Designing a minibinder against a DUF192 domain

A phenylalanine sat in a loop of the target, a DUF192 domain-containing protein from Thermodesulfobacteriota, with an arginine and a leucine following it along the chain. The candidate partner was a 75-residue helical minibinder.

Target sequence: MQLARTGRVVLPGVLRADGYFERARGLLGRPSPIEGEGMFFPGCRSIHTIGMRYPIDLVFLDGMGGVVGLRSGLKPFRLALCRKATAVLELACGEIERLGLRAGDQLLWQQQ

Starting binder: MNKKLKEEKIKKLKKLIKQIAKTEDDKEIDKIRNEFSEVWDEYAELEPDLEKKIKAFKELVALLAPYWGDAFKIN

A model of the two together, with the target as the first chain:
Amino acid sequence: MQLARTGRVVLPGVLRADGYFERARGLLGRPSPIEGEGMFFPGCRSIHTIGMRYPIDLVFLDGMGGVVGLRSGLKPFRLALCRKATAVLELACGEIERLGLRAGDQLLWQQQ
Amino acid sequence: MNKKLKEEKIKKLKKLIKQIAKTEDDKEIDKIRNEFSEVWDEYAELEPDLEKKIKAFKELVALLAPYWGDAFKIN
Repeated sequence: MQLARTGRVVLPGVLRADGYFERARGLLGRPSPIEGEGMFFPGCRSIHTIGMRYPIDLVFLDGMGGVVGLRSGLKPFRLALCRKATAVLELACGEIERLGLRAGDQLLWQQQ
Repeated sequence: MNKKLKEEKIKKLKKLIKQIAKTEDDKEIDKIRNEFSEVWDEYAELEPDLEKKIKAFKELVALLAPYWGDAFKIN
């Protein structure tokens, strides 16, 4: 995914969770994503971290890729919700800080 | 283990989940979620069994489903 304000691809390894099963599972049972990796959940505005072994970063996106919510270092056994969101992006812990992501930023697909 | 204290923490967690379900403002939801997380950590200190913690958390999350149904739907 590309950060609009710099024009650079900042998240080259983001996978799209298109199936119901993939969306329900998220990163459950997978190793933690590394730098530049993540999972994109379209049509989603809430995430739970039941049974996860690692903290993650979350980005809540609107329909235009606009950042409407951020959660840094979300621990296992947590809920994260954003009423304004239409998609959720799960990232490695520390990615929000590394990329300097802020509310009002925009993330854009280059490829699916 | 202090069974009664664990039950009191679970009761509070259920109240907080129901408050989240009734709250429309994302800033207020964030405040309630922070309190939920603190109470959960207190419960987790009293309950070392991972399977019991997973079961308890799933039951708490299930209380949201009637109010946030589309949040758990995946196209």

All structures were computed, and every effect on binding was a judgement drawn from a model's scoring of the interface, not a measurement. Each step edited the parent sequence, meaning the best design so far, and was compared with it. The starting binder could not be placed on the target with confidence.

The first step, L50K, left predicted binding about the same. It put a charge in place of a hydrophobic side chain in the binder's third helix, but the placement stayed uncertain and the edit was dropped.

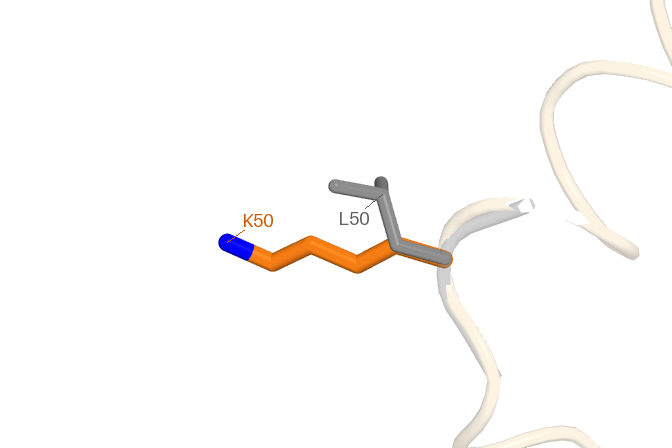
L50K has no target residue near enough to draw; close-ups show old side chains in gray, new ones in orange and target residues in blue. Each close-up shows one of several predicted models, with close polar atoms joined by dashes; the text follows the consensus of the predictions, so the two can differ.

F57N was inferior by the score. A large aromatic residue of the third helix became small and polar. Neither version docked convincingly, so no lost contact could be identified.

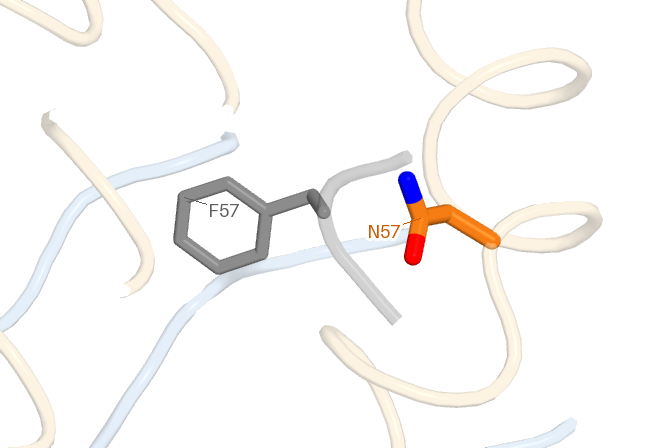
F57N is shown with no target residue within drawing range.

F36M, in the binder's second helix, was predicted to impair binding. A flexible side chain replaced a rigid ring, and the binder again lacked a reliable position from which to read a cause.

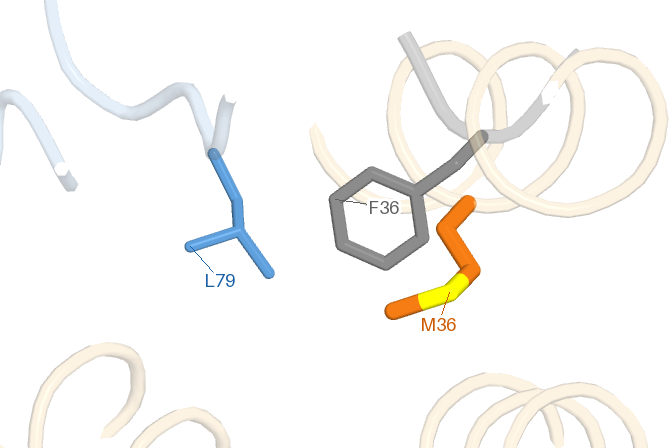
F36M is shown with target Leu79.

D26T+F57L proved inferior by the score. It removed a carboxylate from the second helix and a ring from the third, but with the complex unresolved neither could be blamed.

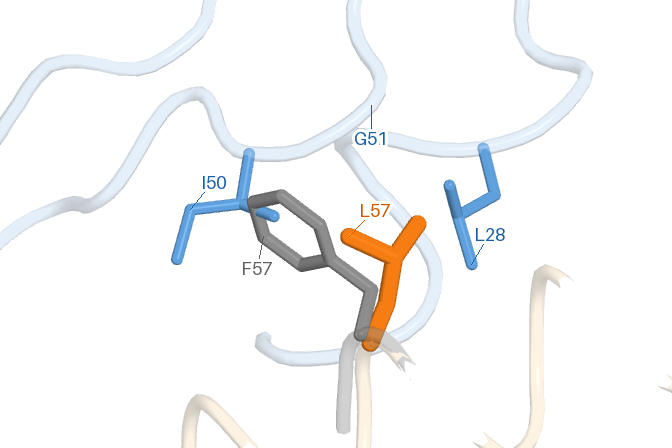
F57L is shown with target Leu28, Ile50 and Gly51.

D26Q+F36Y+F57V was expected to impair binding. The binder lost a charge at 26, gained a hydroxyl at 36 and lost bulk at 57. Its placement remained doubtful, and the starting design stayed the parent sequence.

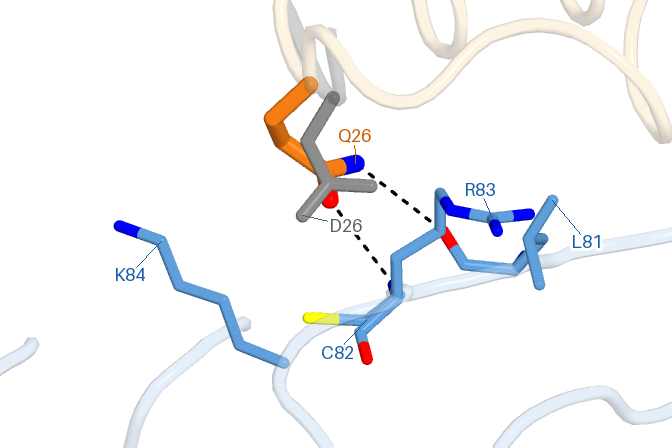
D26Q is shown with target Leu81, Cys82, Arg83 and Lys84.

S37N+K73L was predicted to improve binding and was carried forward. The binder now took a definite position, with Asn37 of its second helix against target Arg78 and Leu73 of its tail against target His48. Leucine may have suited the histidine ring better than a charged lysine did, although the two edits were never separated.

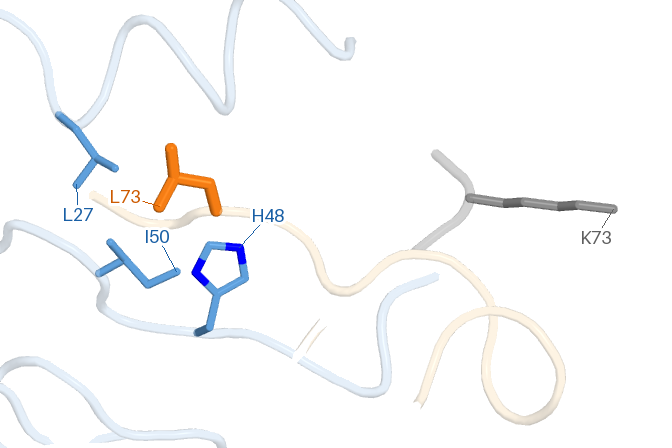
K73L is shown with target Leu27, His48 and Ile50.

I74L made no clear difference to the score and was not kept. In the binder's tail, Ile74 had touched target Phe41, Ile47, Ile56 and Glu90, whereas Leu74 met His48. Elsewhere, binder Phe57 gained target Leu79 and binder Phe72 gained target Leu81, so the contacts seemed to have been redistributed without net benefit.

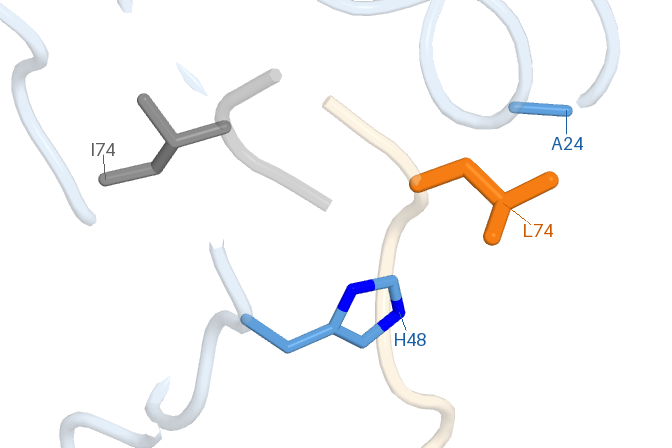
I74L is shown with target Ala24 and His48.

D30E+R33E+K58R was superior by the score and became the parent sequence. In the second helix, binder Arg33 had stood close to target Arg71, positive against positive. Glu33 formed a salt bridge there instead, lay along target Leu79, Ala80 and Leu81, and hydrogen-bonded to the Leu81 backbone. Binder Glu30 kept the aspartate's salt bridge to Arg71 and added packing, while Arg58 only grazed the target Ile50 that Lys58 had rested on. Turning repulsion into attraction was the likeliest explanation, though no variant isolated it.

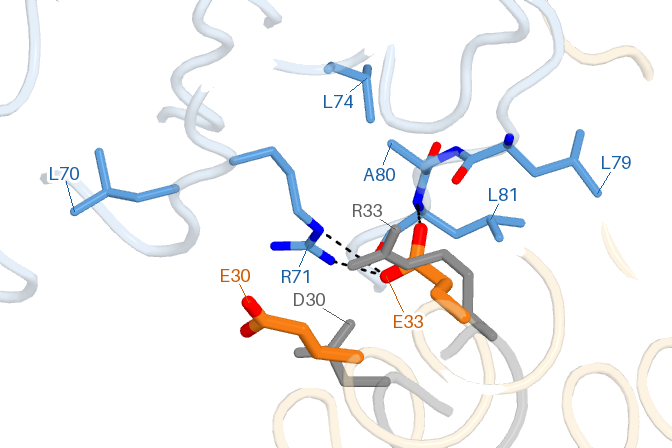
R33E and D30E are shown with target Arg71, Leu79, Ala80 and Leu81.

E33K+N37F was predicted to impair binding severely. The binder adopted a different pose, in which its Lys33 had left target Arg71 for Pro76 and Phe77, and its Phe37 had left Arg78 for Leu27, Gly51, Met52, Arg53 and Phe77. Restoring a positive charge at 33 plausibly disfavored the earlier arrangement, but the bulky ring could also have displaced it.

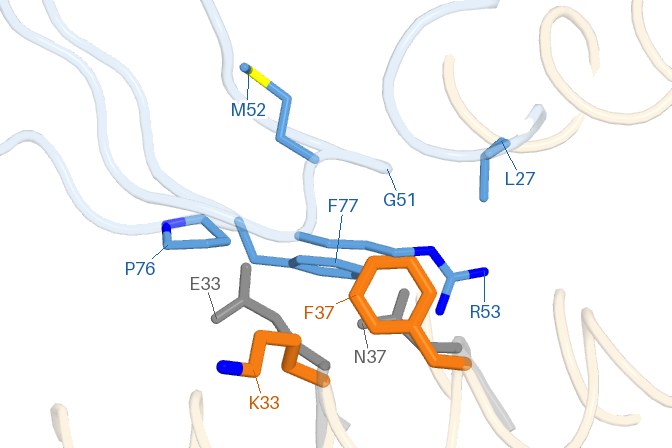
N37F and E33K are shown with target Leu27, Met52, Arg53, Pro76 and Phe77.

With D41E+A71L the score was essentially unchanged, and the parent sequence stood. Binder Glu41 preserved the salt bridge to target Arg78 and added packing, while Leu71 in the tail touched target Ser46 and Ile47 just as alanine had. Binder Lys53 lost target Phe77, and binder Asn75 lost a hydrogen bond to target Glu90. The longer side chains had reached no new partners.

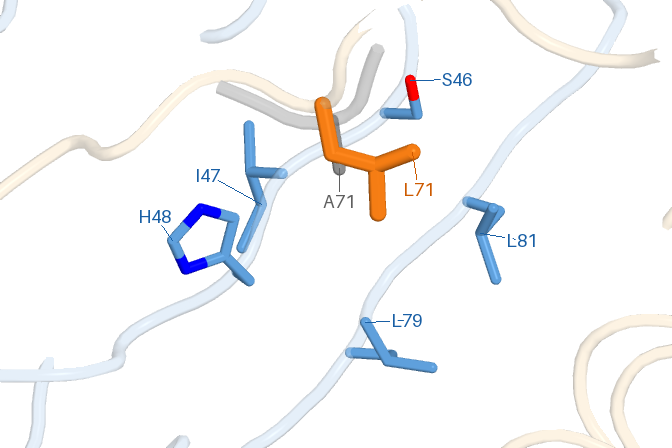
A71L is shown with target Ser46, Ile47 and His48.

F72D was predicted to improve binding and was retained. Binder Phe72 had leaned on target Arg23 and Cys44 and paired its backbone with Ser46 and His48. Asp72 kept only a backbone hydrogen bond to Ser46. Further along the tail, Ile74 gained target Cys44, and Asn75 gained His48 while losing its bond to Glu90. Removing the ring may have let the tail settle differently, but the aspartate's own contacts did not explain the gain.

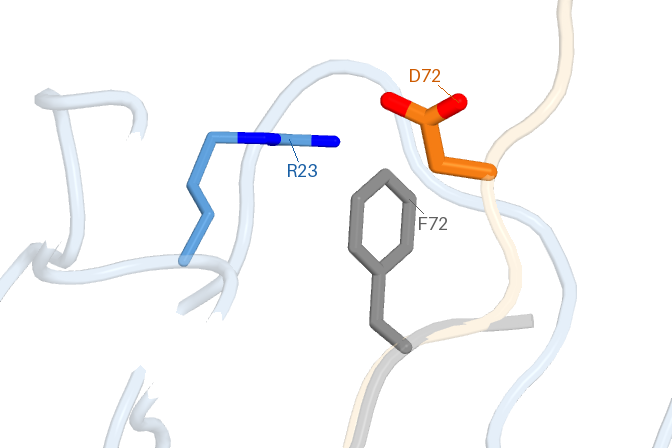
F72D is shown with target Arg23.

L73M was neutral by the score, so leucine stayed. Binder Leu73 had rested on target Ser46, whereas Met73 also reached Ile47, His48 and Leu79 and made a backbone hydrogen bond to Ser46. Binder Asn75 met target Ile47 and recovered Glu90. Either hydrophobic residue apparently served here, and broader contact brought no predicted advantage.

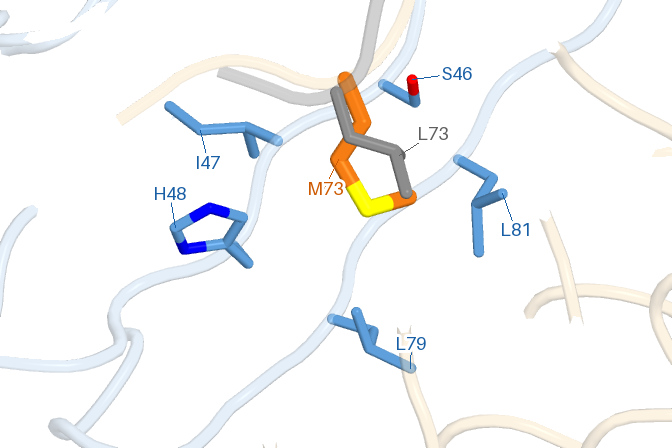
L73M is shown with target Ser46, Ile47, His48, Leu79 and Leu81.

D41F+F57V+L73F was far inferior by the score. Binder Phe41 gave up the salt bridge and merely brushed target Arg78. Binder Phe57 had covered target Ile50, Phe77 and Arg78, but Val57 sat against His48, Ile50 and Leu79. Phe73 still touched target Ser46. Binder Asp26 also traded its bonds to the target Arg83 and Lys84 backbone for a salt bridge with Arg71. The lost charge at 41 and lost ring at 57 were both credible causes.

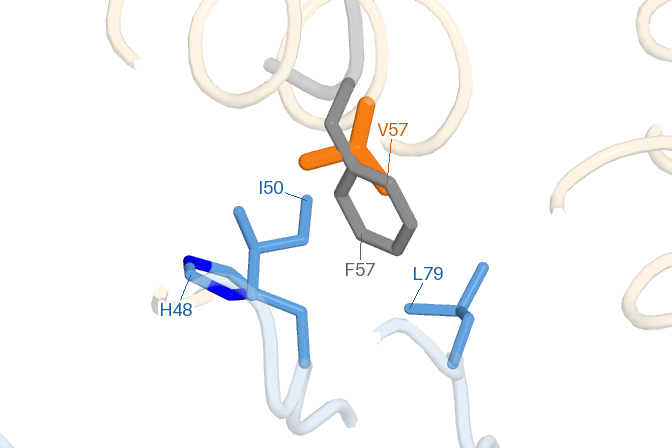
F57V is shown with target His48, Ile50 and Leu79.

I20W+E24Q was superior by the score and supplied the next parent sequence. In the first helix, binder Ile20 had touched target Leu81, and Trp20 extended across Leu79, Ala80 and Leu81. Binder Ile17 also reached Leu79, although a few contacts elsewhere lapsed. Gln24, like the glutamate before it, hardly met target Arg83. The broad indole covering a hydrophobic strand was therefore the more probable contributor, though it was not tested alone.

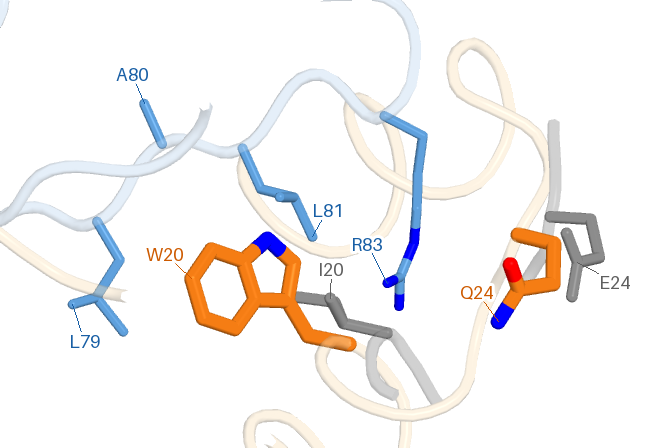
I20W and E24Q are shown with target Leu79, Ala80, Leu81 and Arg83.

For I54M+F57V, binding was predicted to be greatly impaired. Binder Met54 added target Ile50 to its Phe77 contact, but Val57 held only Ile50 and Phe77, where phenylalanine had also reached Arg78 and Leu79. Binder Trp68 left target Leu81, and binder Ile74 lost its backbone pairing with target Ser46. Valine was probably too small to span the patch, though methionine may have shared responsibility.

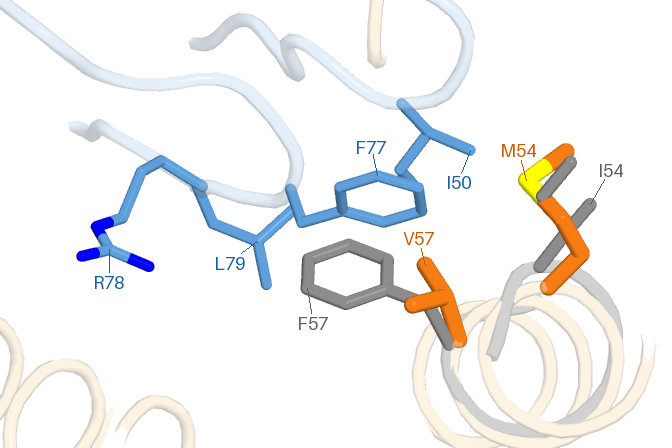
F57V and I54M are shown with target Ile50, Phe77, Arg78 and Leu79.

W20Y+F57D was inferior by a wide margin in the score. The binder could no longer be placed reliably. Both edits altered residues that had rested on target Leu79, shrinking one ring and replacing the other with a charge. A carboxylate would be costly to bury in that largely nonpolar patch, but its share of the loss was unknown.

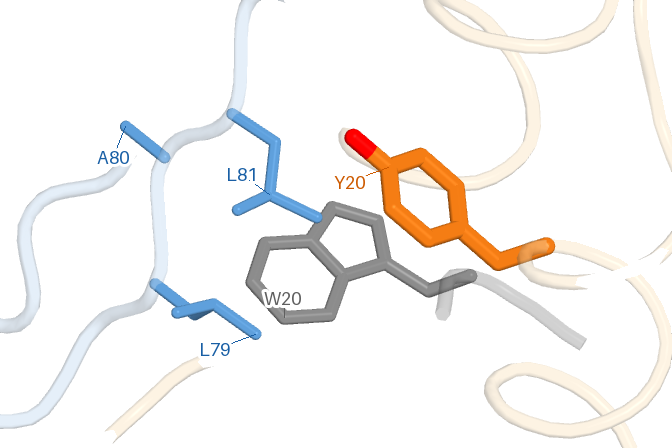
W20Y is shown with target Leu79, Ala80 and Leu81.

I54L+F57Y+N75Q was predicted to impair binding sharply. Binder Tyr57 kept the phenylalanine's contacts and added hydrogen bonds to the backbone of target Phe77, Arg78 and Leu79, and binder Leu54 gained Ile50. In the tail, Gln75 only skimmed target Glu22, Arg25 and His48, where Asn75 had sat against His48. The Trp68 contact with target Leu81 and the Ile74 pairing with target Ser46 again disappeared. A loosened tail may have outweighed the new bonds, but the contacts singled out no edit.

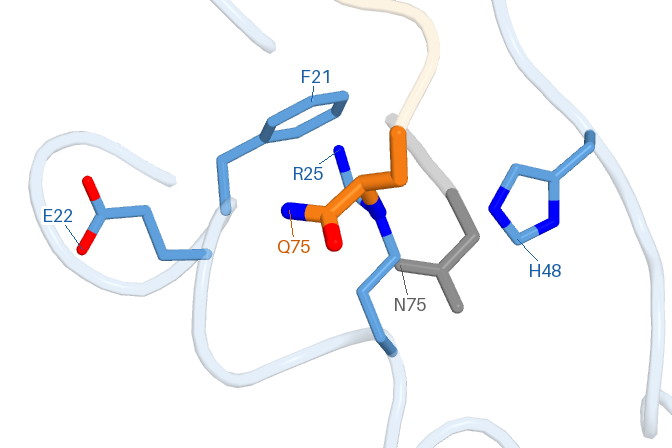
N75Q is shown with target Phe21, Glu22, Arg25 and His48.

T23I+I29S came out inferior by the score. Binder residue 23, in a loop, kept its backbone hydrogen bond to target Arg83. Binder Ile29 had lain against target Leu81 and Arg83, but Ser29 scarcely reached Leu81, and binder Trp20 and Ile17 also lost contacts along that strand. This suggested that Ile29 both covered the target and supported the neighboring helix, although an effect of Ile23 could not be excluded.

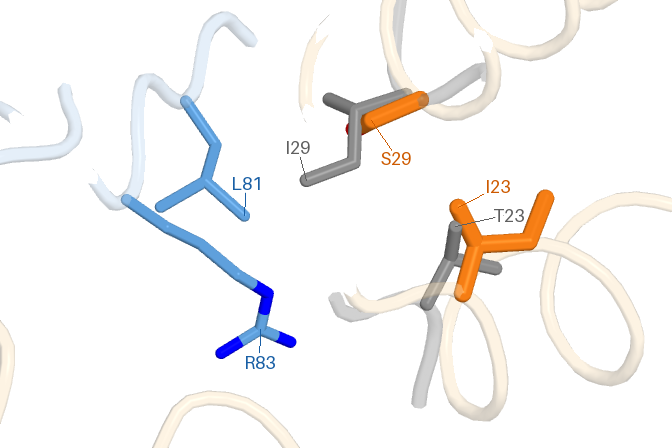
I29S and T23I are shown with target Leu81 and Arg83.

The best design overall carried I20W+E24Q+D30E+R33E+S37N+K58R+F72D+K73L. It was far superior to the start by the score, and its modelled interface was confident.

Final binder: MNKKLKEEKIKKLKKLIKQWAKTQDDKEIEKIENEFNEVWDEYAELEPDLEKKIKAFRELVALLAPYWGDADLIN

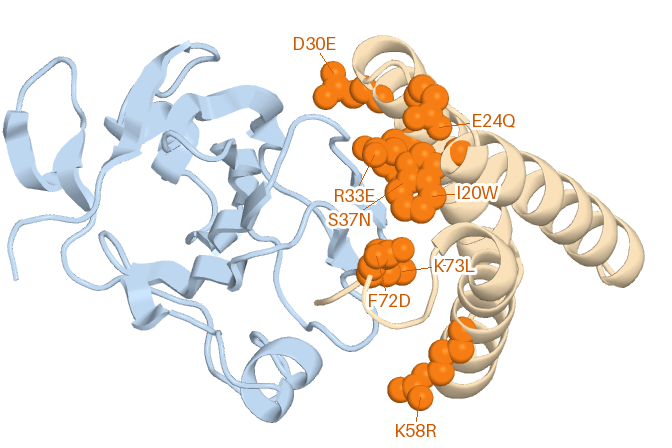
The final complex is shown with the target in pale blue, the binder in pale orange and side chains that differ from the start as orange spheres.

The predictions favored a binder that covered the target's hydrophobic stretch from Phe77 to Leu81 and met the nearby arginines with acids. Binder Phe57 spanned target Ile50, Phe77, Arg78 and Leu79, while Trp40, Leu50, Lys53 and Ile54 gathered around Phe77. A large aromatic at binder position 20 and a hydrophobic side chain at 29 suited target Leu81 and its neighbors. Glutamates at 30 and 33 paired with target Arg71, either acid at 41 paired with Arg78, and binder Asp26 bonded to the backbone of target Arg83 and Lys84. The tail ran along target Ser46 to His48, with aspartate preferred to phenylalanine at 72, leucine or methionine at 73, and backbone pairing through Ile74.

The predictions argued against a positive charge at 33, loss of the acid at 41 and a small polar residue at 29, although each was judged alongside other edits. Every design that replaced Phe57 fared worse, even the one in which tyrosine added hydrogen bonds. Extra contacts alone were a poor guide to predicted binding, and the favored designs combined matched charges with intact hydrophobic cover.